# A helical minibinder against a TetR family regulator

This site on a TetR family transcriptional regulator from Desulfatibacillum poses a problem of mixed chemistry. Leucines and aromatic rings lie among lysine, arginine, glutamate and histidine side chains, so a binder has to cover nonpolar surface while accommodating the polar groups around it.

Target sequence: MTGKEKTELRKTQILQAAAKVFAEKGFQEGTIPDVAKESGVSEASIYEYFSNKENLLFSIPMEAMQRLSEKIDFHLKLIRGGAEKLRAILYLQLLFYIENRDYAAVIMLILKQNRRFLDTEAHQAIRKHLKTVDKVIRDGMECGEFRNDMDPYLIRSTCLGSMEHVVTNWLMLGHPTDEELLKWVDPMLNALVRGVGAGNELNQCPLKHLIVPEDVEA

Starting design, 63 residues: MPSPGFLAADYRYLKLLRRFVVERYERVRARGDSPANRAEARRLERVLRILDRRIAEVERAMQ

The predicted pose of the binder on its target:
């Protein structure tokens, strides 16, 4: 094991312990001594890797998002069609959260509400993931699979926002169960695809008729 | 040296994706015999081989 591999293993130990401590106690009540006890790594060593408790908190999603991004990239190369790519992304994200509940709790319950997280390198990894989803949507619009009269941001927000709401309930309330959560993906996506598919528009939606491509999106 | 949780998530997704690819393969085979359908079926067969190799790799890492 190289010095870099040993360093990376140590960081992973600390981050996993921190995710557990913060998921169980919250950010305010969780302490570096708690993380040291949970990880088996001294407080001094923790401070060698992470400058303070907030930096430790913000670093938790970095590893998770890098791993998830690698898996998404692998799977999207094997998949054709925008809807199928969105399906893969939703399932991969959900399975990651189900198998890594402490990371999910930190990301969804602590970090989403933290404005200082928005300017971090770790949040840039989340933005990169969101750009991948945007690209899937834009490609589907370009090839005619998805309607091209909606803002891609709205499509992404509807898709991921629905998932995030259900994940939050899963974390906070213990329902849906793990099995129910996975079973809901296909019905939810089928409903979204029918609504965002080309030619599947609401007949009484006047906003489409008010928006002209040359003067839209102020 | 991914964590057990990261490996478990990867494994479960690979198995699920394999099931989805099989389902799509069966639908393509049911559509009838056209050049487009034959080409898609061959692509899905290649995807299944890639997934099976990856599943075996993850299974070894989980041991």
């Amino acid at each position: 094991m190289t010095g870099k591999e040993k360093t990376e293993l140590r960081k992973t130990q600390i981050l996993q312990a921190a995710a557990k401590v913060f998921a169980e106690k919250g950010f305010q009540e969780g302490t570096i001594p708690d993380v040291a006890k949970e990880s088996g790594v001294s407080e001094a060593s923790i401070y060698e890797y992470f400058s303070n408790k907030e930096n430790l908190l913000f670093s938790i999603p970095m590893e998770a998002m890098q791993r998830l991004s690698e898996k998404i990239d692998f799977h999207l190369k094997l998949i054709r069609g925008g809807a199928e790519k969105l399906r893969a992304i939703l399932y991969l994200q959900l399975l990651f959260y189900i198998e890594n509940r402490d990371y999910a709790a930190v990301i969804m319950l602590i970090l989403k509400q933290n404005r200082r997280f928005l300017d971090t390198e770790a949040h840039q990894a989340i933005r990169k993931h969101l750009k991948t989803v945007d690209k899937v949507i834009r490609d589907g619009m370009e090839c005619g699979e998805f309607r091209n009269d909606m803002d891609p941001y709205l499509i992404r927000s509807t898709c991921l926002g629905s998932m995030e709401h259900v994940v939050t309930n899963w974390l906070m309330l213990g329902h849906p169960t793990d099995e129910e959560l996975l079973k809901w993906v296909d019905p939810m996506l089928n409903a979204l695809v029918r609504g965002v598919g080309a030619g599947n528009e609401l007949n009484q939606c006047p906003l489409k008729h008010l928006i002209v491509p040359e003067d839209v999106e102020a | 040296m991914p964590s057990p949780g990261f490996l478990a998530a990867d494994y479960r997704y690979l198995k699920l994706l394999r099931r989805f690819v099989v389902e799509r393969y069966e639908r393509v085979r049911a559509r009838g015999d056209s050049p487009a359908n034959r080409a898609e079926a061959r692509r899905l067969e290649r995807v299944l081989r890639i997934l099976d190799r990856r599943i075996a790799e993850v299974e070894r890492a989980m041991q």

The binder's first helix runs across target F96, L92, Y91 and H75, while its second passes F74, L78 and R80. Each step makes one substitution in the baseline, the best design so far. All structures are computed, and calculation rather than experiment decides whether a substitution helps binding, hurts it or leaves it alone.

## Helix 1 from its first turn to the hydrophobic patch

Step 1, F6Y, scores below the starting design. Binder F6 packs among target E63, R67, F96, N100 and Y103, and with tyrosine the complex cannot be modelled reliably. This enclosed spot may lack room for a hydroxyl.

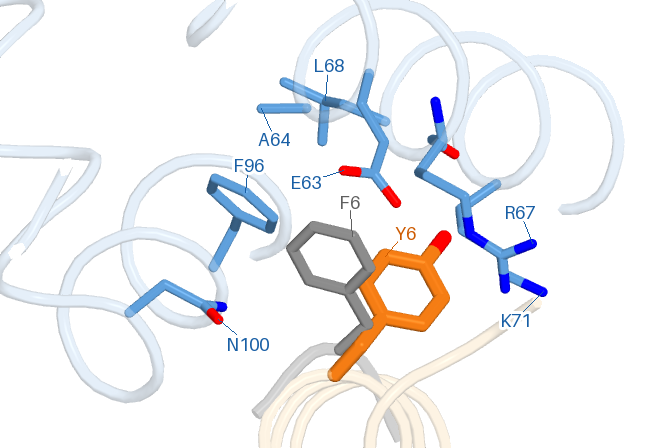
F6Y laid onto the earlier pose near target E63, R67, F96 and N100, with the old side chain gray, the new one orange and target residues blue. Only one of the repeated predictions is pictured each time, with dashes for its possible hydrogen bonds; the text goes by what most predictions agree on, which may be fewer bonds.

Step 2, Y13F, is predicted to boost binding and enters the baseline. Both rings touch target H75, A88, Y91, L92 and L95. Since the partners are unchanged and largely nonpolar, the likely benefit is no longer burying a hydroxyl, which is costly to strip of water.

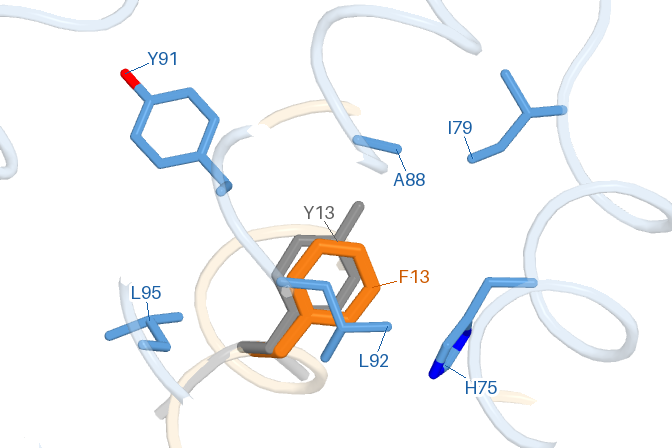
Y13F among target H75, A88, Y91, L92 and L95.

In step 3, G5I comes out far behind in the prediction. Binder G5 lies close enough to target N100 for a backbone hydrogen bond. Isoleucine yields no dependable pose, plausibly because its branched side chain obstructs that close approach.

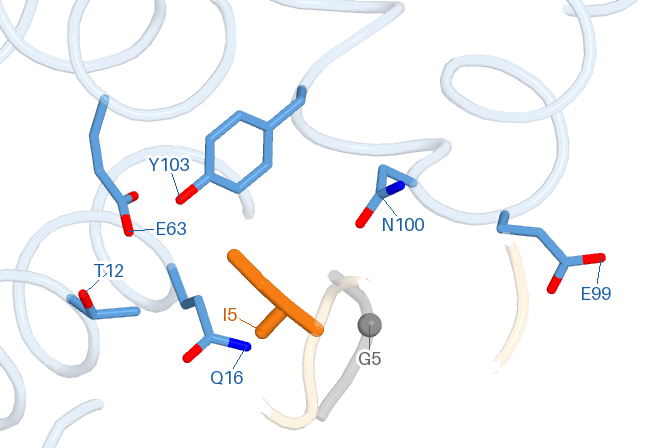
G5I near target Q16, E99, N100 and Y103.

Step 4 tries A8Y, which is expected to be a weaker binder. The binder's alanine rests against target E99. A large ring may crowd that glutamate, though the variant's placement is too uncertain to tell.

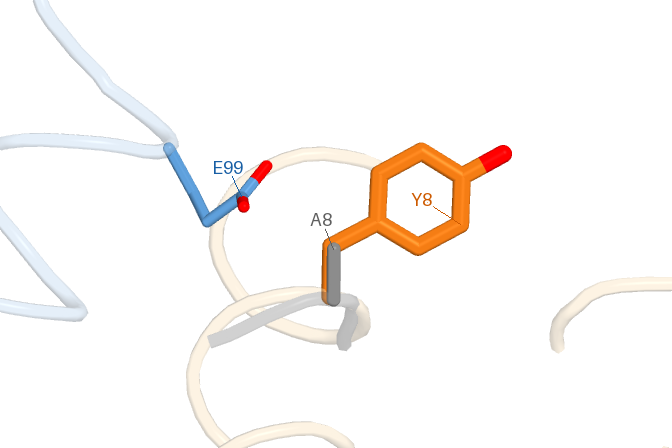
A8Y beside target E99.

## Helix 1 against target R87, E99 and K71

F20H, in step 5, scores below the baseline. Binder F20 lies on target R87 and Y91, where a phenyl ring offers a broad nonpolar face. Histidine is smaller and more polar, and the model finds no convincing fit for it.

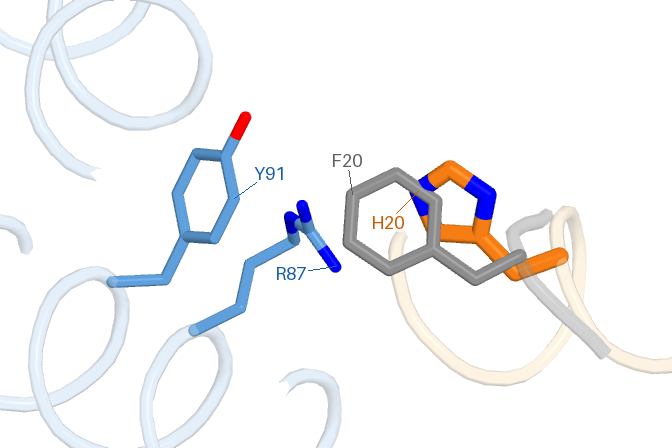
F20H beside target R87 and Y91.

Step 6, F20M, is also predicted to diminish binding, with the pose again unresolved. Methionine keeps the hydrophobic character but loses the ring. Together, the two variants suggest that target R87 and Y91 prefer a side chain that is both flat and nonpolar.

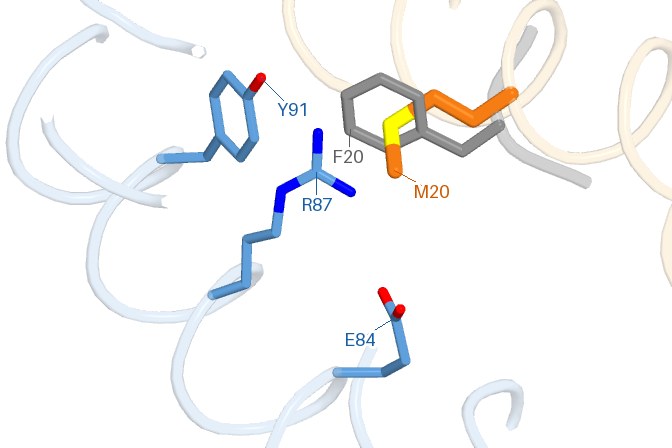
F20M near target E84, R87 and Y91.

With A9M in step 7, the design scores far below the baseline. Binder A9 sits against target E99, and no reliable arrangement emerges for methionine. The helix probably lies too near the target here to admit a long side chain.

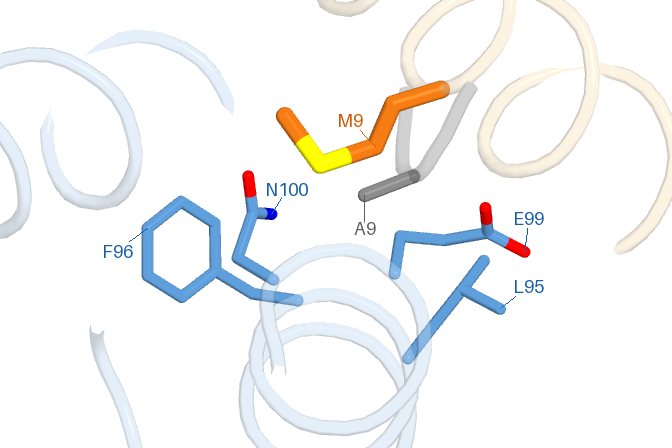
A9M facing target L95, F96, E99 and N100.

Step 8 makes D10E, which comes out behind in the prediction. Binder D10 packs against target K71 and forms a salt bridge with it. Glutamate keeps the charge, yet its complex is uncertain, so the shorter reach of aspartate may matter.

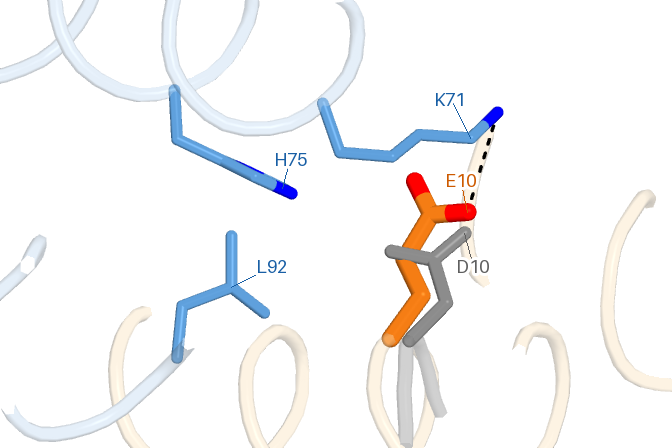
D10E near target K71, H75 and L92.

## Helix 2 and the center of the interface

Step 9, R54V, is expected to be a much weaker binder. Binder R54 packs on target F74 but carries its positive charge close to target K71. Valine removes that repulsion and still gives no trustworthy pose. It may be too short to cover F74, and its β-branching suits helices poorly.

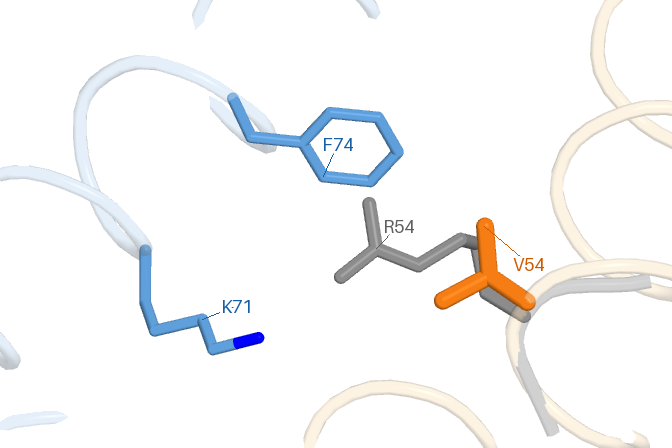
R54V near target K71 and F74.

In step 10, F13H scores far below the baseline, and the binder has no settled placement. Binder F13 occupies the patch formed by target H75, A88, Y91, L92 and L95. As the comparison with tyrosine also suggests, polar atoms seem unwelcome there.

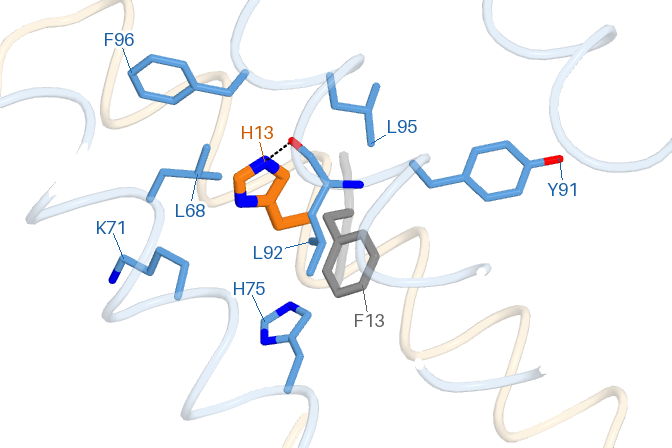
F13H among target H75, Y91, L92 and L95.

E40L, step 11, is predicted to diminish binding sharply. Binder E40 forms a salt bridge with target R80, which leucine cannot make, and the modelled complex becomes unreliable. The acid may also offset binder R43, whose positive charge sits near the same target arginine.

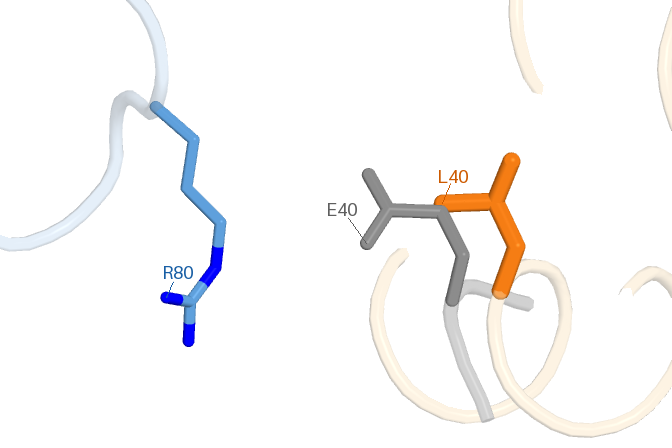
E40L beside target R80.

Step 12, R54E, comes out ahead in the prediction and is carried forward. Glutamate keeps the packing on target F74 and adds contact with target H75, including a hydrogen bond, while binder F6 loses touch with target A64. Like charges no longer meet at target K71. Given the valine result, the gain probably depends on removing repulsion while keeping a fairly long, helix-friendly side chain.

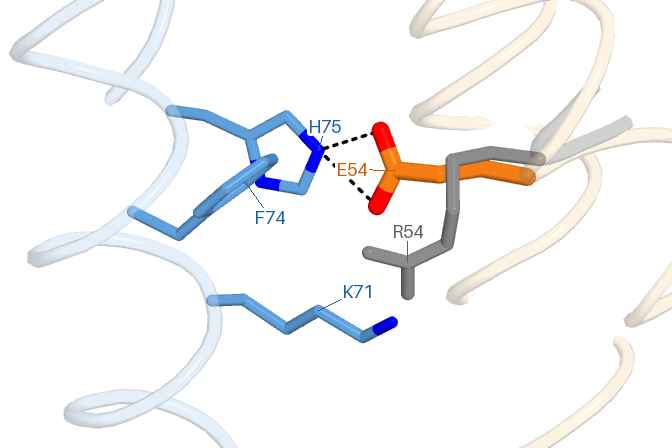
R54E near target K71, F74 and H75.

## The flanks of helix 1 and the N-terminal loop

Step 13 introduces R12Y, which scores far below the baseline. Binder R12 packs on target L95 and E99 and pairs its charge with E99. Tyrosine cannot form that salt bridge, a likely reason why no clear binding mode is found.

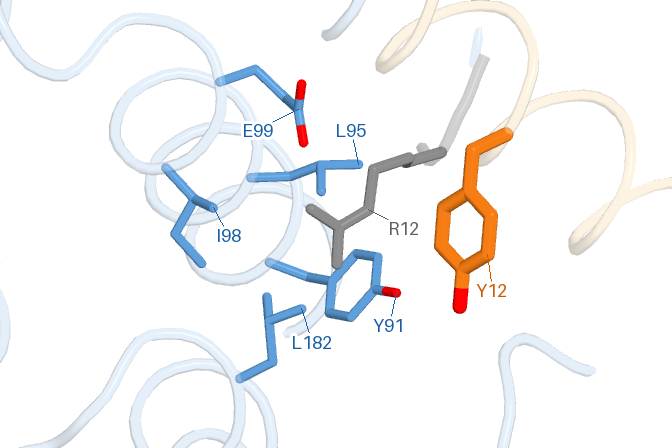
R12Y near target Y91, L95, I98, E99 and L182.

L17H, in step 14, is expected to be a much stronger binder and becomes the baseline. Leucine packs on target H75 and I79. Histidine keeps both contacts, reaches target L78 and hydrogen-bonds to H75. Elsewhere, binder F6 regains target A64 and binder L51 picks up target L78. The imidazole seems to suit this spot because it serves a polar neighbor and nonpolar ones at once.

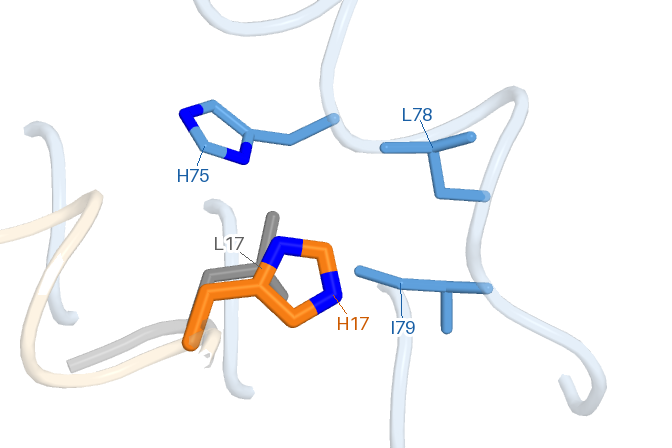
L17H beside target H75, L78 and I79.

In step 15, R12K scores level with the baseline, so arginine stays. Lysine reproduces the packing on target L95 and E99 and the salt bridge to E99. Set beside the tyrosine result, this points to a need for a positive charge on a long, flexible chain.

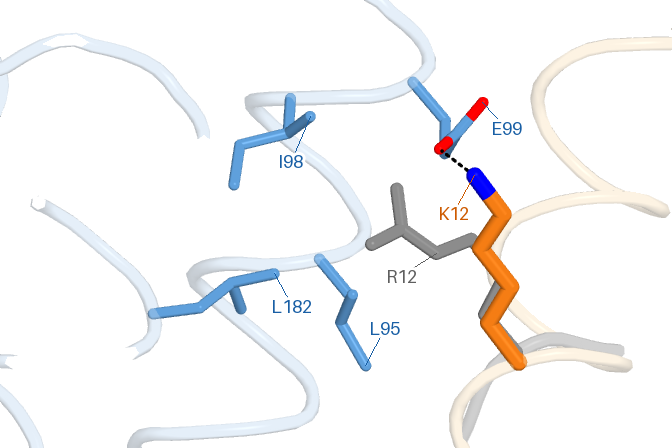
R12K near target L95, I98, E99 and L182.

Step 16, S3N, leaves predicted binding essentially unchanged and is not kept. In the baseline, binder S3 only grazes target T12, Q16 and N100. Asparagine packs on Q16 and hydrogen-bonds to it and to target Y103, but binder P2 loses its contact with target R67. These changes may cancel, and exposed hydrogen bonds often add little because water competes for them.

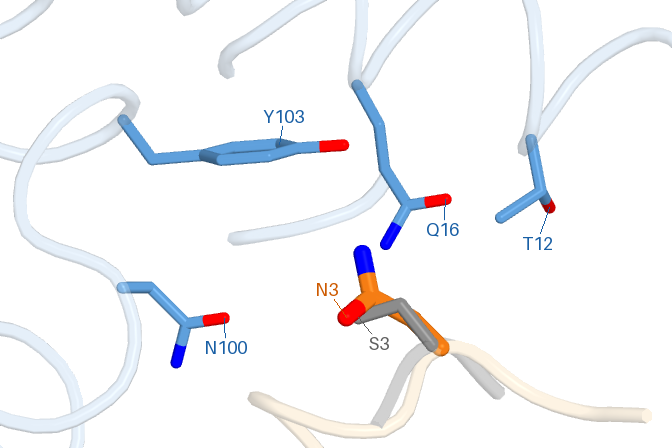
S3N near target T12, Q16, N100 and Y103.

## The interface as a whole

The best design carries Y13F, R54E and L17H. It scores far above the start, and its interface is predicted with confidence.

Final sequence: MPSPGFLAADYRFLKLHRRFVVERYERVRARGDSPANRAEARRLERVLRILDREIAEVERAMQ

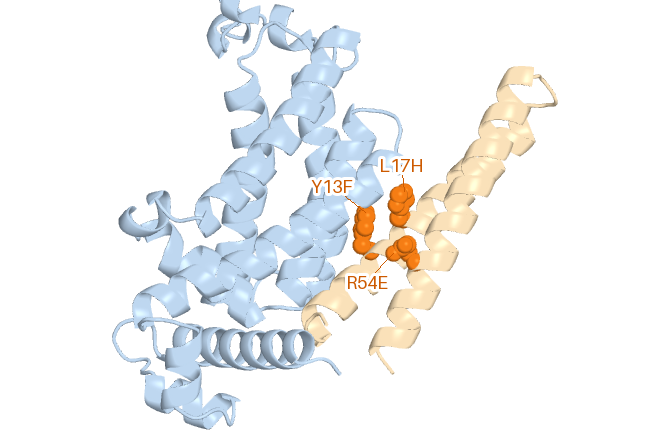
The final complex, with the target pale blue, the binder pale orange and the side chains that differ from the start as orange spheres.

The predictions favor three phenylalanines along binder helix 1: F6 by target F96 and Y103, F13 on the patch around target L92, and F20 on target R87 and Y91. Added polarity is disfavored at all three. Binder position 17 differs, with histidine preferred to leucine where it can hydrogen-bond to target H75 and pack on L78 and I79. Binder positions 5, 8 and 9 fare better small, close against target E99 and N100.

Around this core, the predictions favor complementary charge: aspartate at binder position 10 for target K71 and R67, and arginine or lysine at position 12 for target E99. Glutamate is preferred at binder positions 40 and 54, although the final model shows neither the salt bridge from E40 nor the hydrogen bond from E54. The changes to avoid are bulk at the start of helix 1, uncharged replacements for the salt-bridge partners, and either a positive charge or a short branched side chain facing target K71 and F74.